# Worked problems on a small binder for ribosomal protein bL21

The target is the large ribosomal subunit protein bL21 from Actinomycetota, possibly shown here as a single domain. The binder is a 67-residue minibinder. Residues are numbered along each chain as shown.

Target sequence: MYAVIKTGGKQSRVAQGQQLEVELLGRDIGDEVSFTPLLLVDGDTVVAAPTDLAGASVSARVLGESKGVKVRGFTYKNKSNQRKHWGHRQHYSTIEITSISTGS

Starting binder sequence: GEDEEELSPEALRFIRRLIRKYKRKYREEGMSFADVIEAMTDELLEAGFDDINFAAFYKYVKRKLNQ

Structure prediction before any mutation:
Amino acid sequence: MYAVIKTGGKQSRVAQGQQLEVELLGRDIGDEVSFTPLLLVDGDTVVAAPTDLAGASVSARVLGESKGVKVRGFTYKNKSNQRKHWGHRQHYSTIEITSISTGS
Amino acid sequence: GEDEEELSPEALRFIRRLIRKYKRKYREEGMSFADVIEAMTDELLEAGFDDINFAAFYKYVKRKLNQ
Repeated sequence: MYAVIKTGGKQSRVAQGQQLEVELLGRDIGDEVSFTPLLLVDGDTVVAAPTDLAGASVSARVLGESKGVKVRGFTYKNKSNQRKHWGHRQHYSTIEITSISTGS
Repeated sequence: GEDEEELSPEALRFIRRLIRKYKRKYREEGMSFADVIEAMTDELLEAGFDDINFAAFYKYVKRKLNQ
């Protein structure tokens, strides 16, 4: 089972147990947040109609904050003495998807 | 149709390409509709689309693959 959620102007495919970085939420570590999914897929069942999704939810827990340093695919290109210019120091929240629930 | 109006021209062009890519897999090779939707969703997000109307996307793809 997976869902698509929208956070901070981005859409992300998520599954239970997945961790992702999102725009800073301003929440404490351990806080629970929830999203209404934009798409939900469970096996061979696809739920995309907003009326069918209204009862569904994606729950996540805030794990902490991270700074604009990324691991994997981008880290060896972003070493450096970055100047303190606009947009270079964005803060992110790290969340973990704790559950994806269908409305029925 | 209504689904086309809810998708940006750029997204719709990309989705049409995906439909051509997955049509044979769906119709002839036994790929399930849910698996097609998953694969197309992954390609859309990987391509950097960040404001997809998934209800419209689902309706459009379902209509085009079942024609």

All structures here are computed models, and every effect reported is read from a structure prediction model's score for the interface, not from a measurement.

## The site and the starting template

The binder meets the target with helix 3, helix 4 and the loop between them. On helix 3, the binder's Ala34 rests against the target's Asp44, and Glu38 lies on Tyr2 while forming a salt bridge with Arg13. Asp42 also pairs with Arg13, and Leu45 covers Gln11, Ser12 and Arg13.

In the loop, the binder's Asp51 forms a salt bridge with the target's Lys6, and the backbone of Ile52 hydrogen-bonds to Gln11. On helix 4, Phe54 sits among Val4, Gln11, Leu38 and Leu39, Ala55 meets Pro50, and Tyr58 covers Val46 and Ala48.

Each candidate below is compared with the template, meaning the best design so far. A candidate predicted to be better becomes the new template; otherwise the template stays as it is. Try to answer each question before reading on.

## The connecting loop and the start of helix 4

Candidate 1. Assume K21R + I52V were introduced. Is binding to the target predicted to drop?

Prediction: No, it is predicted to stay level, so the template is unchanged. Residue 21, on helix 2, has no steady contact with the target as either Lys or Arg, and both carry a positive charge. In the loop, residue 52 holds the target's Gln11 through its backbone, and Val keeps that hydrogen bond. A swap between two nonpolar side chains probably matters little where the backbone makes the contact.

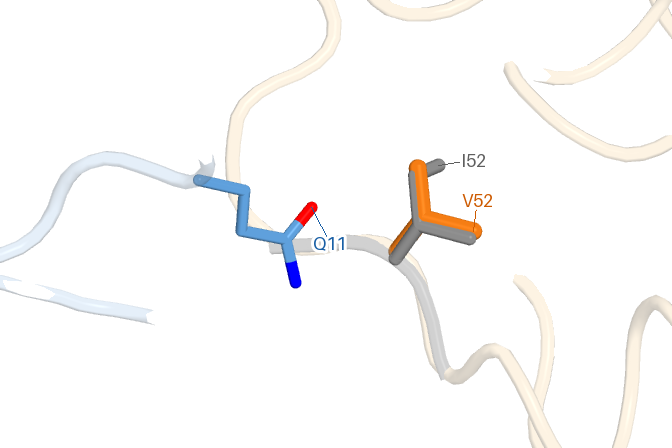
Close-up of I52V, with the old side chain in gray, the new one in orange and the target's Gln11 in blue. The close-ups each come from a single predicted structure, whose polar contacts are dashed; the discussion ignores those that don't recur across predictions.

Candidate 2. Tag the F54M variant with one of: better, worse, tie.

Prediction: Worse. The template keeps Phe54, near the start of helix 4. Met54 still lies against the target's Val4, Gln11, Leu38 and Leu39, and the backbone of the binder's Asp50 even gains a hydrogen bond with the backbone of Gln11. The list of contacts therefore doesn't account for the loss. One inference is that the flat aromatic ring fills this nonpolar patch better than a flexible Met chain.

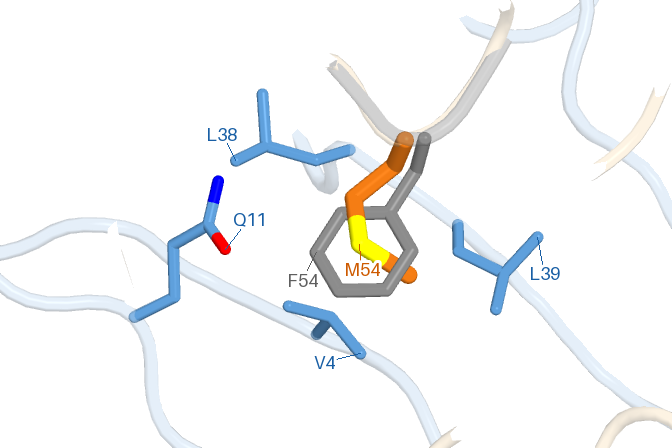
Close-up of F54M, with the target's Val4, Gln11, Leu38 and Leu39.

Candidate 3. Does D50S help or hurt?

Prediction: Neither. The template keeps Asp50, a loop residue that only grazes the target's Lys6, Gly9, Lys10 and Gln11. Ser50 still grazes three of them but no longer reaches Lys10. Asp could in principle attract the two lysines, yet removing its charge costs nothing noticeable in the prediction, probably because the contact was so slight to begin with.

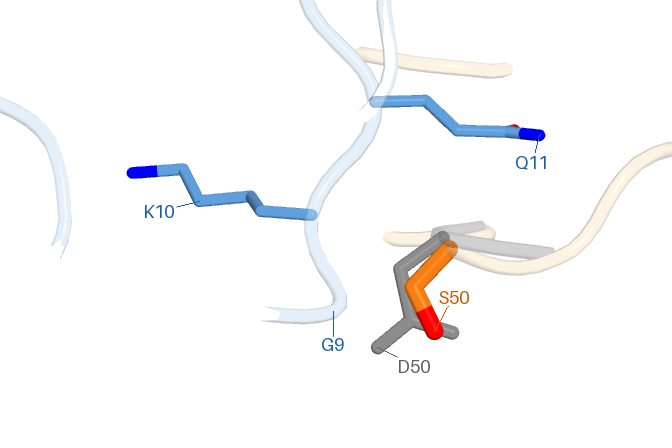
Close-up of D50S, with the target's Gly9, Lys10 and Gln11.

Candidate 4. Tighter or looser binding after A34T + D51G?

Prediction: Looser, by a wide margin, and neither mutation is kept. On helix 3, Thr34 appears to gain: it stays on the target's Asp44, adds Val41, and its side chain hydrogen-bonds to the backbone of Gly43. In the loop, Gly51 has no side chain to continue the salt bridge that Asp51 made with Lys6, though its backbone now hydrogen-bonds to Gln11. The binder's Ala55 also loses its contact with Pro50. The missing charge pair is a plausible part of the loss, but the two mutations came together and their shares can't be separated.

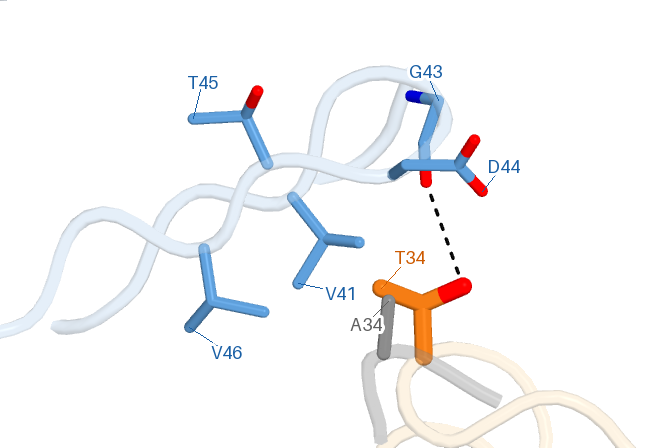
Close-up of A34T, with the target's Val41, Gly43, Asp44, Thr45 and Val46.

Candidate 5. What's D50N + I52V likely to do to binding?

Prediction: Likely nothing, and the template stands. Asn50 is polar like Asp but uncharged, and it still brushes the target's Lys6, Gly9 and Gln11, though not Lys10. Val52 again keeps the backbone hydrogen bond to Gln11. Elsewhere, the binder's Glu38 now also rests against Arg13, with no visible benefit. As with D50S, the charge at position 50 seems to count for little.

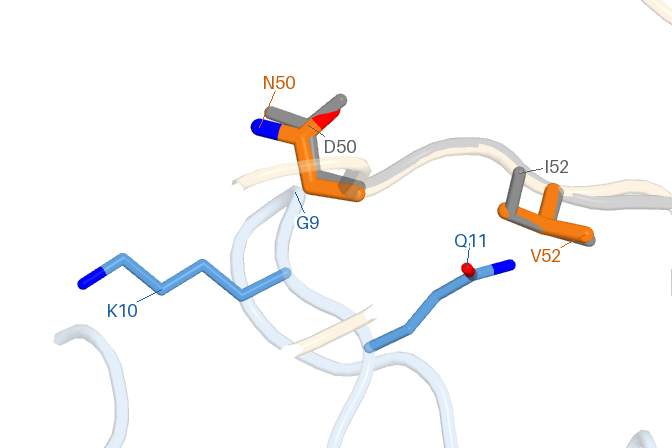
Close-up of D50N and I52V, with the target's Gly9, Lys10 and Gln11.

## Helix 2, behind the interface, and the loop once more

Candidate 6. I would like to ask, if you don't mind, whether I19V is bad news for the binding of the binder.

Prediction: No, it's good news, and Val19 is carried forward in the new template. This residue is on helix 2 and has no steady contact with the target before or after the mutation. The changes appear elsewhere: the binder's Phe33 now lies on the target's Val46, while Asp42 no longer packs against Arg13. That is one contact gained and one lost, so the contacts don't really explain the improvement. Any effect of residue 19 would have to be indirect.

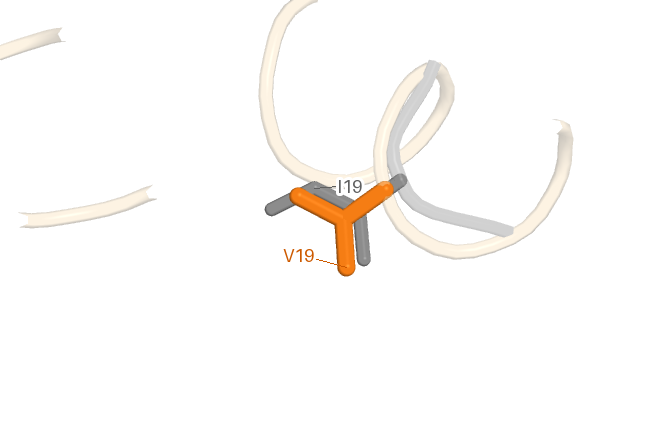
Close-up of I19V, where no target residue is close enough to be drawn.

Candidate 7. Assume D50N were introduced. Is binding to the target predicted to drop?

Prediction: No, it is predicted to stay level, and the template keeps Asp50. This time Asn50 is tested alone, and it grazes the same four target residues as Asp50 did: Lys6, Gly9, Lys10 and Gln11. With a similar size and the same light touch, little changes. Asp, Ser and Asn all look acceptable at this loop position.

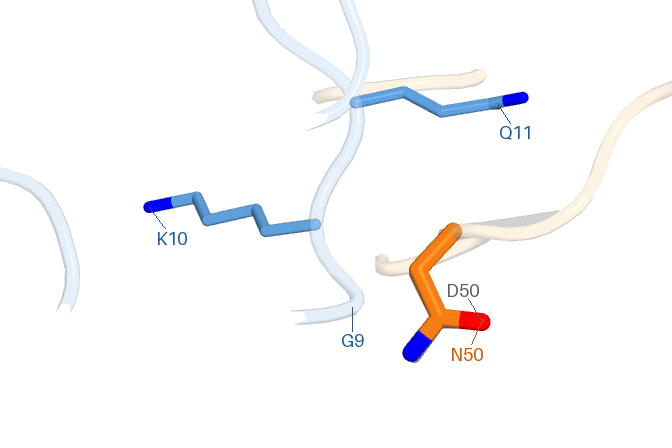
Close-up of D50N, with the target's Gly9, Lys10 and Gln11.

## Helix 4 against the nonpolar patch

Candidate 8. Tag the F54D variant with one of: better, worse, tie.

Prediction: Worse, and by a large margin, so Phe54 stays. In the template, Phe54 lies among the target's Val4, Gln11, Leu38 and Leu39, three of which are nonpolar. Asp54 is short and negatively charged, and the model no longer places the binder with any confidence, so there are no new contacts to read. A charge set against a mostly nonpolar patch is the likely problem.

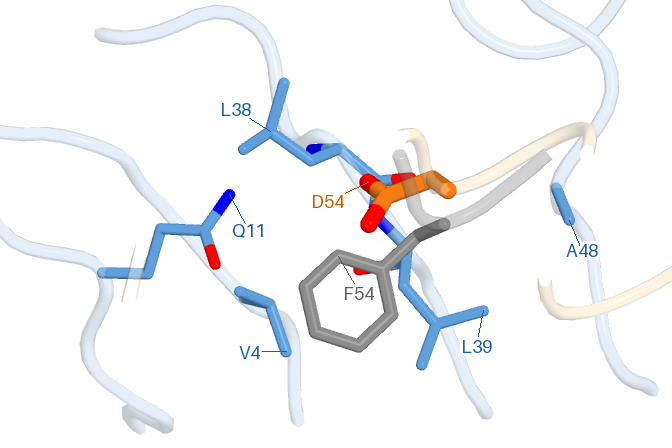
Close-up of F54D, laid onto the earlier design's pose, with the target's Val4, Gln11, Leu38, Leu39 and Ala48.

Candidate 9. Does E43R + A55D help or hurt?

Prediction: Helps, and both mutations enter the template. Residue 43, on helix 3, has no steady contact with the target as Glu or as Arg. On helix 4, Ala55 touches only the target's Pro50, whereas Asp55 reaches both Ala48 and Pro50. The larger side chain may add some useful contact. Still, the mutations arrived as a pair, so the gain can't be assigned to either one.

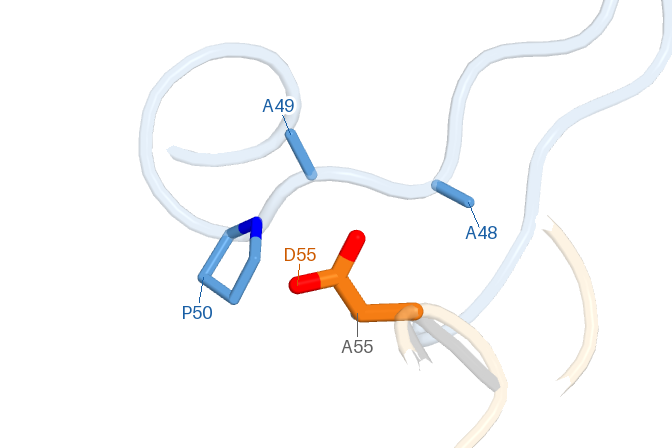
Close-up of A55D, with the target's Ala48, Ala49 and Pro50.

## Where helices 3 and 4 meet the strands

Candidate 10. Tighter or looser binding after I37L + F54L?

Prediction: Looser, and far so; the template keeps Ile37 and Phe54. Ile37, on helix 3, only grazes the target's Tyr2, Leu39 and Val46, while Phe54 is well seated on Val4, Gln11, Leu38 and Leu39. With both changed to Leu, the model finds no placement it trusts. Leu is nonpolar but smaller than Phe and has no ring, which may leave the patch poorly filled. The pair alone doesn't show which mutation is responsible.

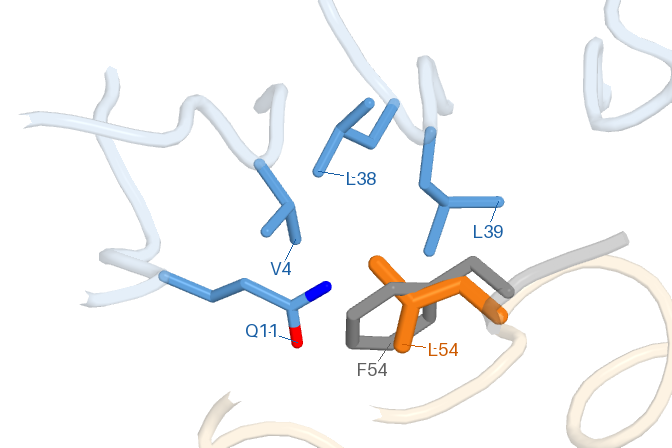
Close-up of F54L, with the target's Val4, Gln11, Leu38 and Leu39.

Candidate 11. What's I37F + D55I likely to do to binding?

Prediction: Likely diminish it, and strongly, so neither mutation is adopted. Phe37 lies on the target's Leu39, and Ile55 leaves Ala48 and Pro50 for Leu38 and Leu39. The whole binder shifts. Its Ser32 gains a hydrogen bond to Asp44 and the backbone of Phe54 gains one to Gln11, but Glu38 loses its salt bridge with Arg13, and Leu45 loses Gln11 and Arg13. The binder's Asp35 also ends up near Asp44, placing like charges together. More nonpolar contact at two positions doesn't appear to repay those losses, and the blame can't be divided between the two.

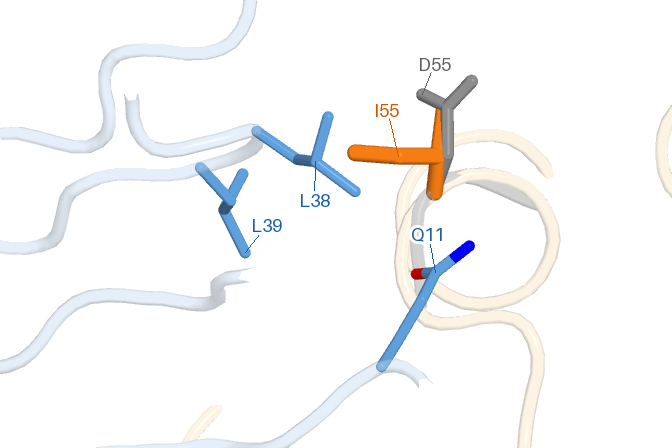
Close-up of D55I, with the old binder laid onto the new pose and the target's Gln11, Leu38 and Leu39.

Candidate 12. I would like to ask, if you don't mind, whether I37L is bad news for the binding of the binder.

Prediction: No, neither good nor bad, and Ile37 remains in the template. Leu37 settles on the target's Val46, while the binder's Phe33 lets go of Val46 and Ala34 lets go of Asp44. Leu and Ile are nonpolar and equal in size, which fits the level result. It also clarifies candidate 10: since I37L alone is tolerated, the heavy loss there points to F54L, or to the two acting together.

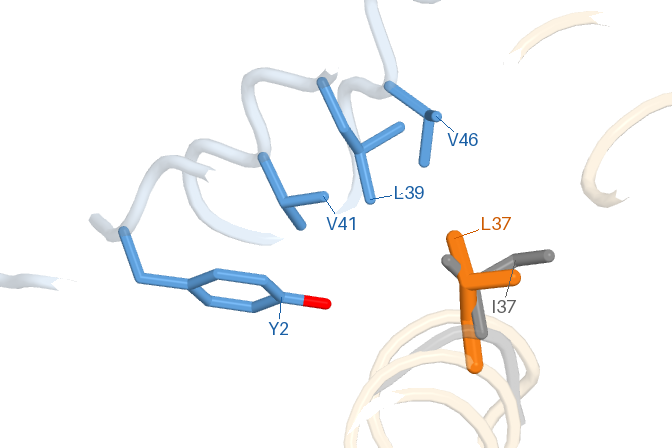
Close-up of I37L, with the target's Tyr2, Leu39, Val41 and Val46.

Candidate 13. Assume F54V were introduced. Is binding to the target predicted to drop?

Prediction: Yes, it is predicted to drop a long way, and Phe54 stays. Val is nonpolar, so it suits the character of the target's Val4, Leu38 and Leu39, but it is much smaller than Phe. The model again has no placement it trusts. Being nonpolar is evidently not enough here; size, and perhaps the aromatic ring, seems to matter too.

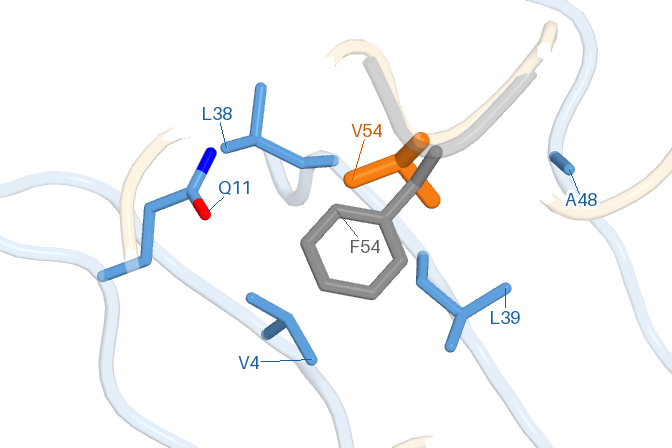
Close-up of F54V, laid onto the earlier design's pose, with the target's Val4, Gln11, Leu38, Leu39 and Ala48.

## Further along helix 4

Candidate 14. Tag the Y58M variant with one of: better, worse, tie.

Prediction: Tie. The template keeps Tyr58, which covers the target's Val46 and Ala48. Met58 covers the same two residues, and the binder's Asp55 now also touches Ala49. Another sizeable side chain with nonpolar character seems able to do the same job, so an aromatic ring doesn't look essential at this position.

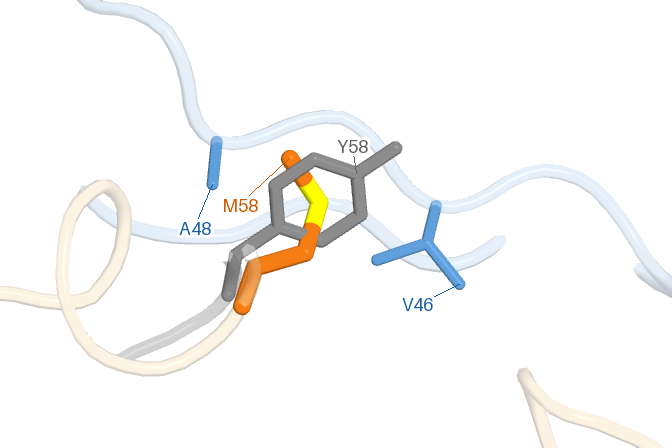
Close-up of Y58M, with the target's Val46 and Ala48.

Candidate 15. Does Y58E help or hurt?

Prediction: Neither, so Tyr58 stays. Glu58 loses the target's Val46 but keeps Ala48, and Asp55 again picks up Ala49. A charged side chain gains nothing obvious from these two nonpolar neighbours, yet the predicted cost is negligible. Position 58 appears far more forgiving than position 54 on the same helix.

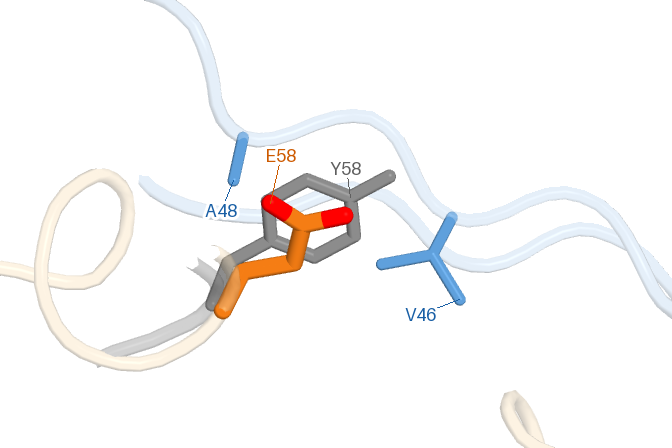
Close-up of Y58E, with the target's Val46 and Ala48.

## Helix 3 facing Tyr2, Arg13 and Val46

Candidate 16. Tighter or looser binding after E38S?

Prediction: Tighter, and Ser38 joins the template. Glu38 lies on the target's Tyr2 and Arg13, hydrogen-bonds to Tyr2 through its backbone and forms a salt bridge with Arg13. Ser38 keeps the packing and a hydrogen bond with Tyr2 but gives up Arg13, and the binder's Phe33 loosens from Val46. Losing a salt bridge would not suggest a gain, so the contacts leave the result largely unexplained. Perhaps the loss is affordable because the binder's Asp42 still pairs with Arg13.

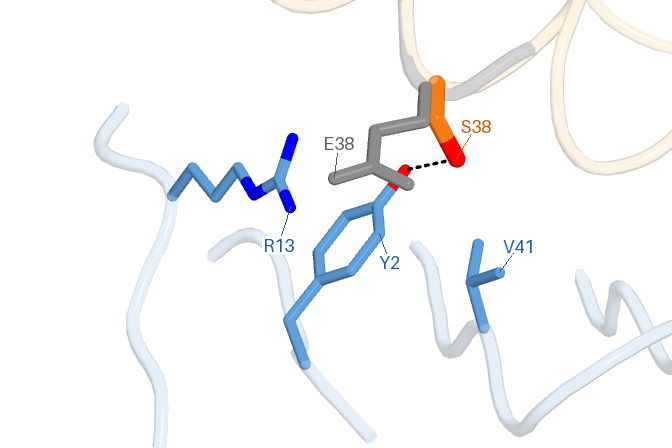
Close-up of E38S, with the target's Tyr2, Arg13 and Val41.

Candidate 17. What's F33E likely to do to binding?

Prediction: Likely nothing, and the template keeps Phe33. In the current template this helix 3 residue only skims the target's Val46. Glu33 makes no steady contact at all, while Asp55 gains Ala49. Replacing a large aromatic side chain with a charged one is a drastic change, but it probably matters little where the original contact is so faint.

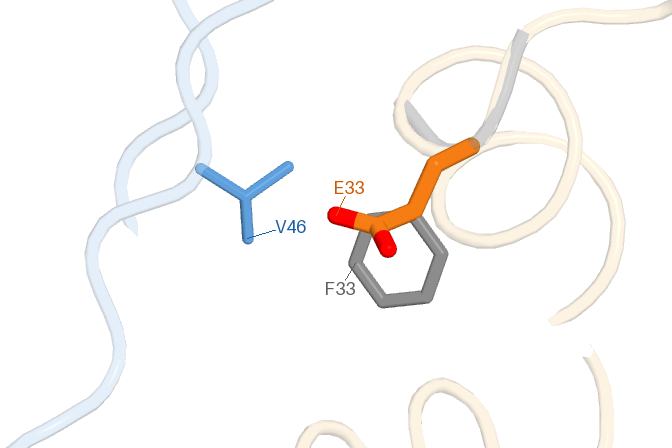
Close-up of F33E, with the target's Val46.

## The final complex and what this target wants

The best design overall is the template left after E38S. It carries I19V, E43R, A55D and E38S, and is predicted to bind far better than the starting design, with a confidently modelled interface.

Final binder sequence: GEDEEELSPEALRFIRRLVRKYKRKYREEGMSFADVISAMTDRLLEAGFDDINFDAFYKYVKRKLNQ

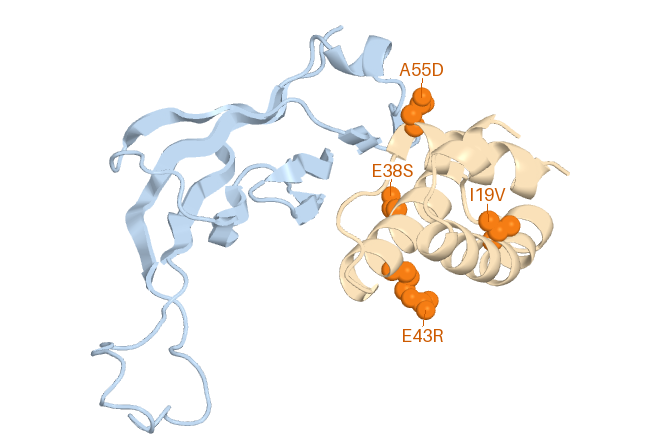
The whole final complex, with the target in pale blue, the binder in pale orange and the side chains that differ from the start as orange spheres.

The predictions favor keeping Phe at position 54 above all. It faces the target's Val4, Gln11, Leu38 and Leu39, and no replacement matches it: Met is worse, Val and Asp are far worse, and Leu is far worse in a pair whose other mutation is harmless alone. This patch calls for a large aromatic side chain; avoid small or charged ones.

Around Arg13, a single acidic partner may be enough. Asp42 fills that role throughout but was never varied, while position 38 does better with a small polar Ser beside Tyr2. Leu45, over Gln11, Ser12 and Arg13, was also never varied, so keeping it is merely prudent.

In the loop, an acidic residue at 51 suits Lys6. Losing it coincides with a large drop, though A34T came with it. Position 52 works through its backbone and accepts Ile or Val, and position 50 accepts Asp, Ser or Asn.

At position 55, Asp belongs to a favorable pair and Ile to a very unfavorable one, so Asp is the safer choice, without proof that it acts alone. Positions 33 and 58 tolerate even a charge, which leaves them free to serve other needs. Position 37 accepts Ile or Leu, while Phe has appeared only in a losing pair. The gain from I19V, far from the target, is a reminder that contacts don't explain every prediction.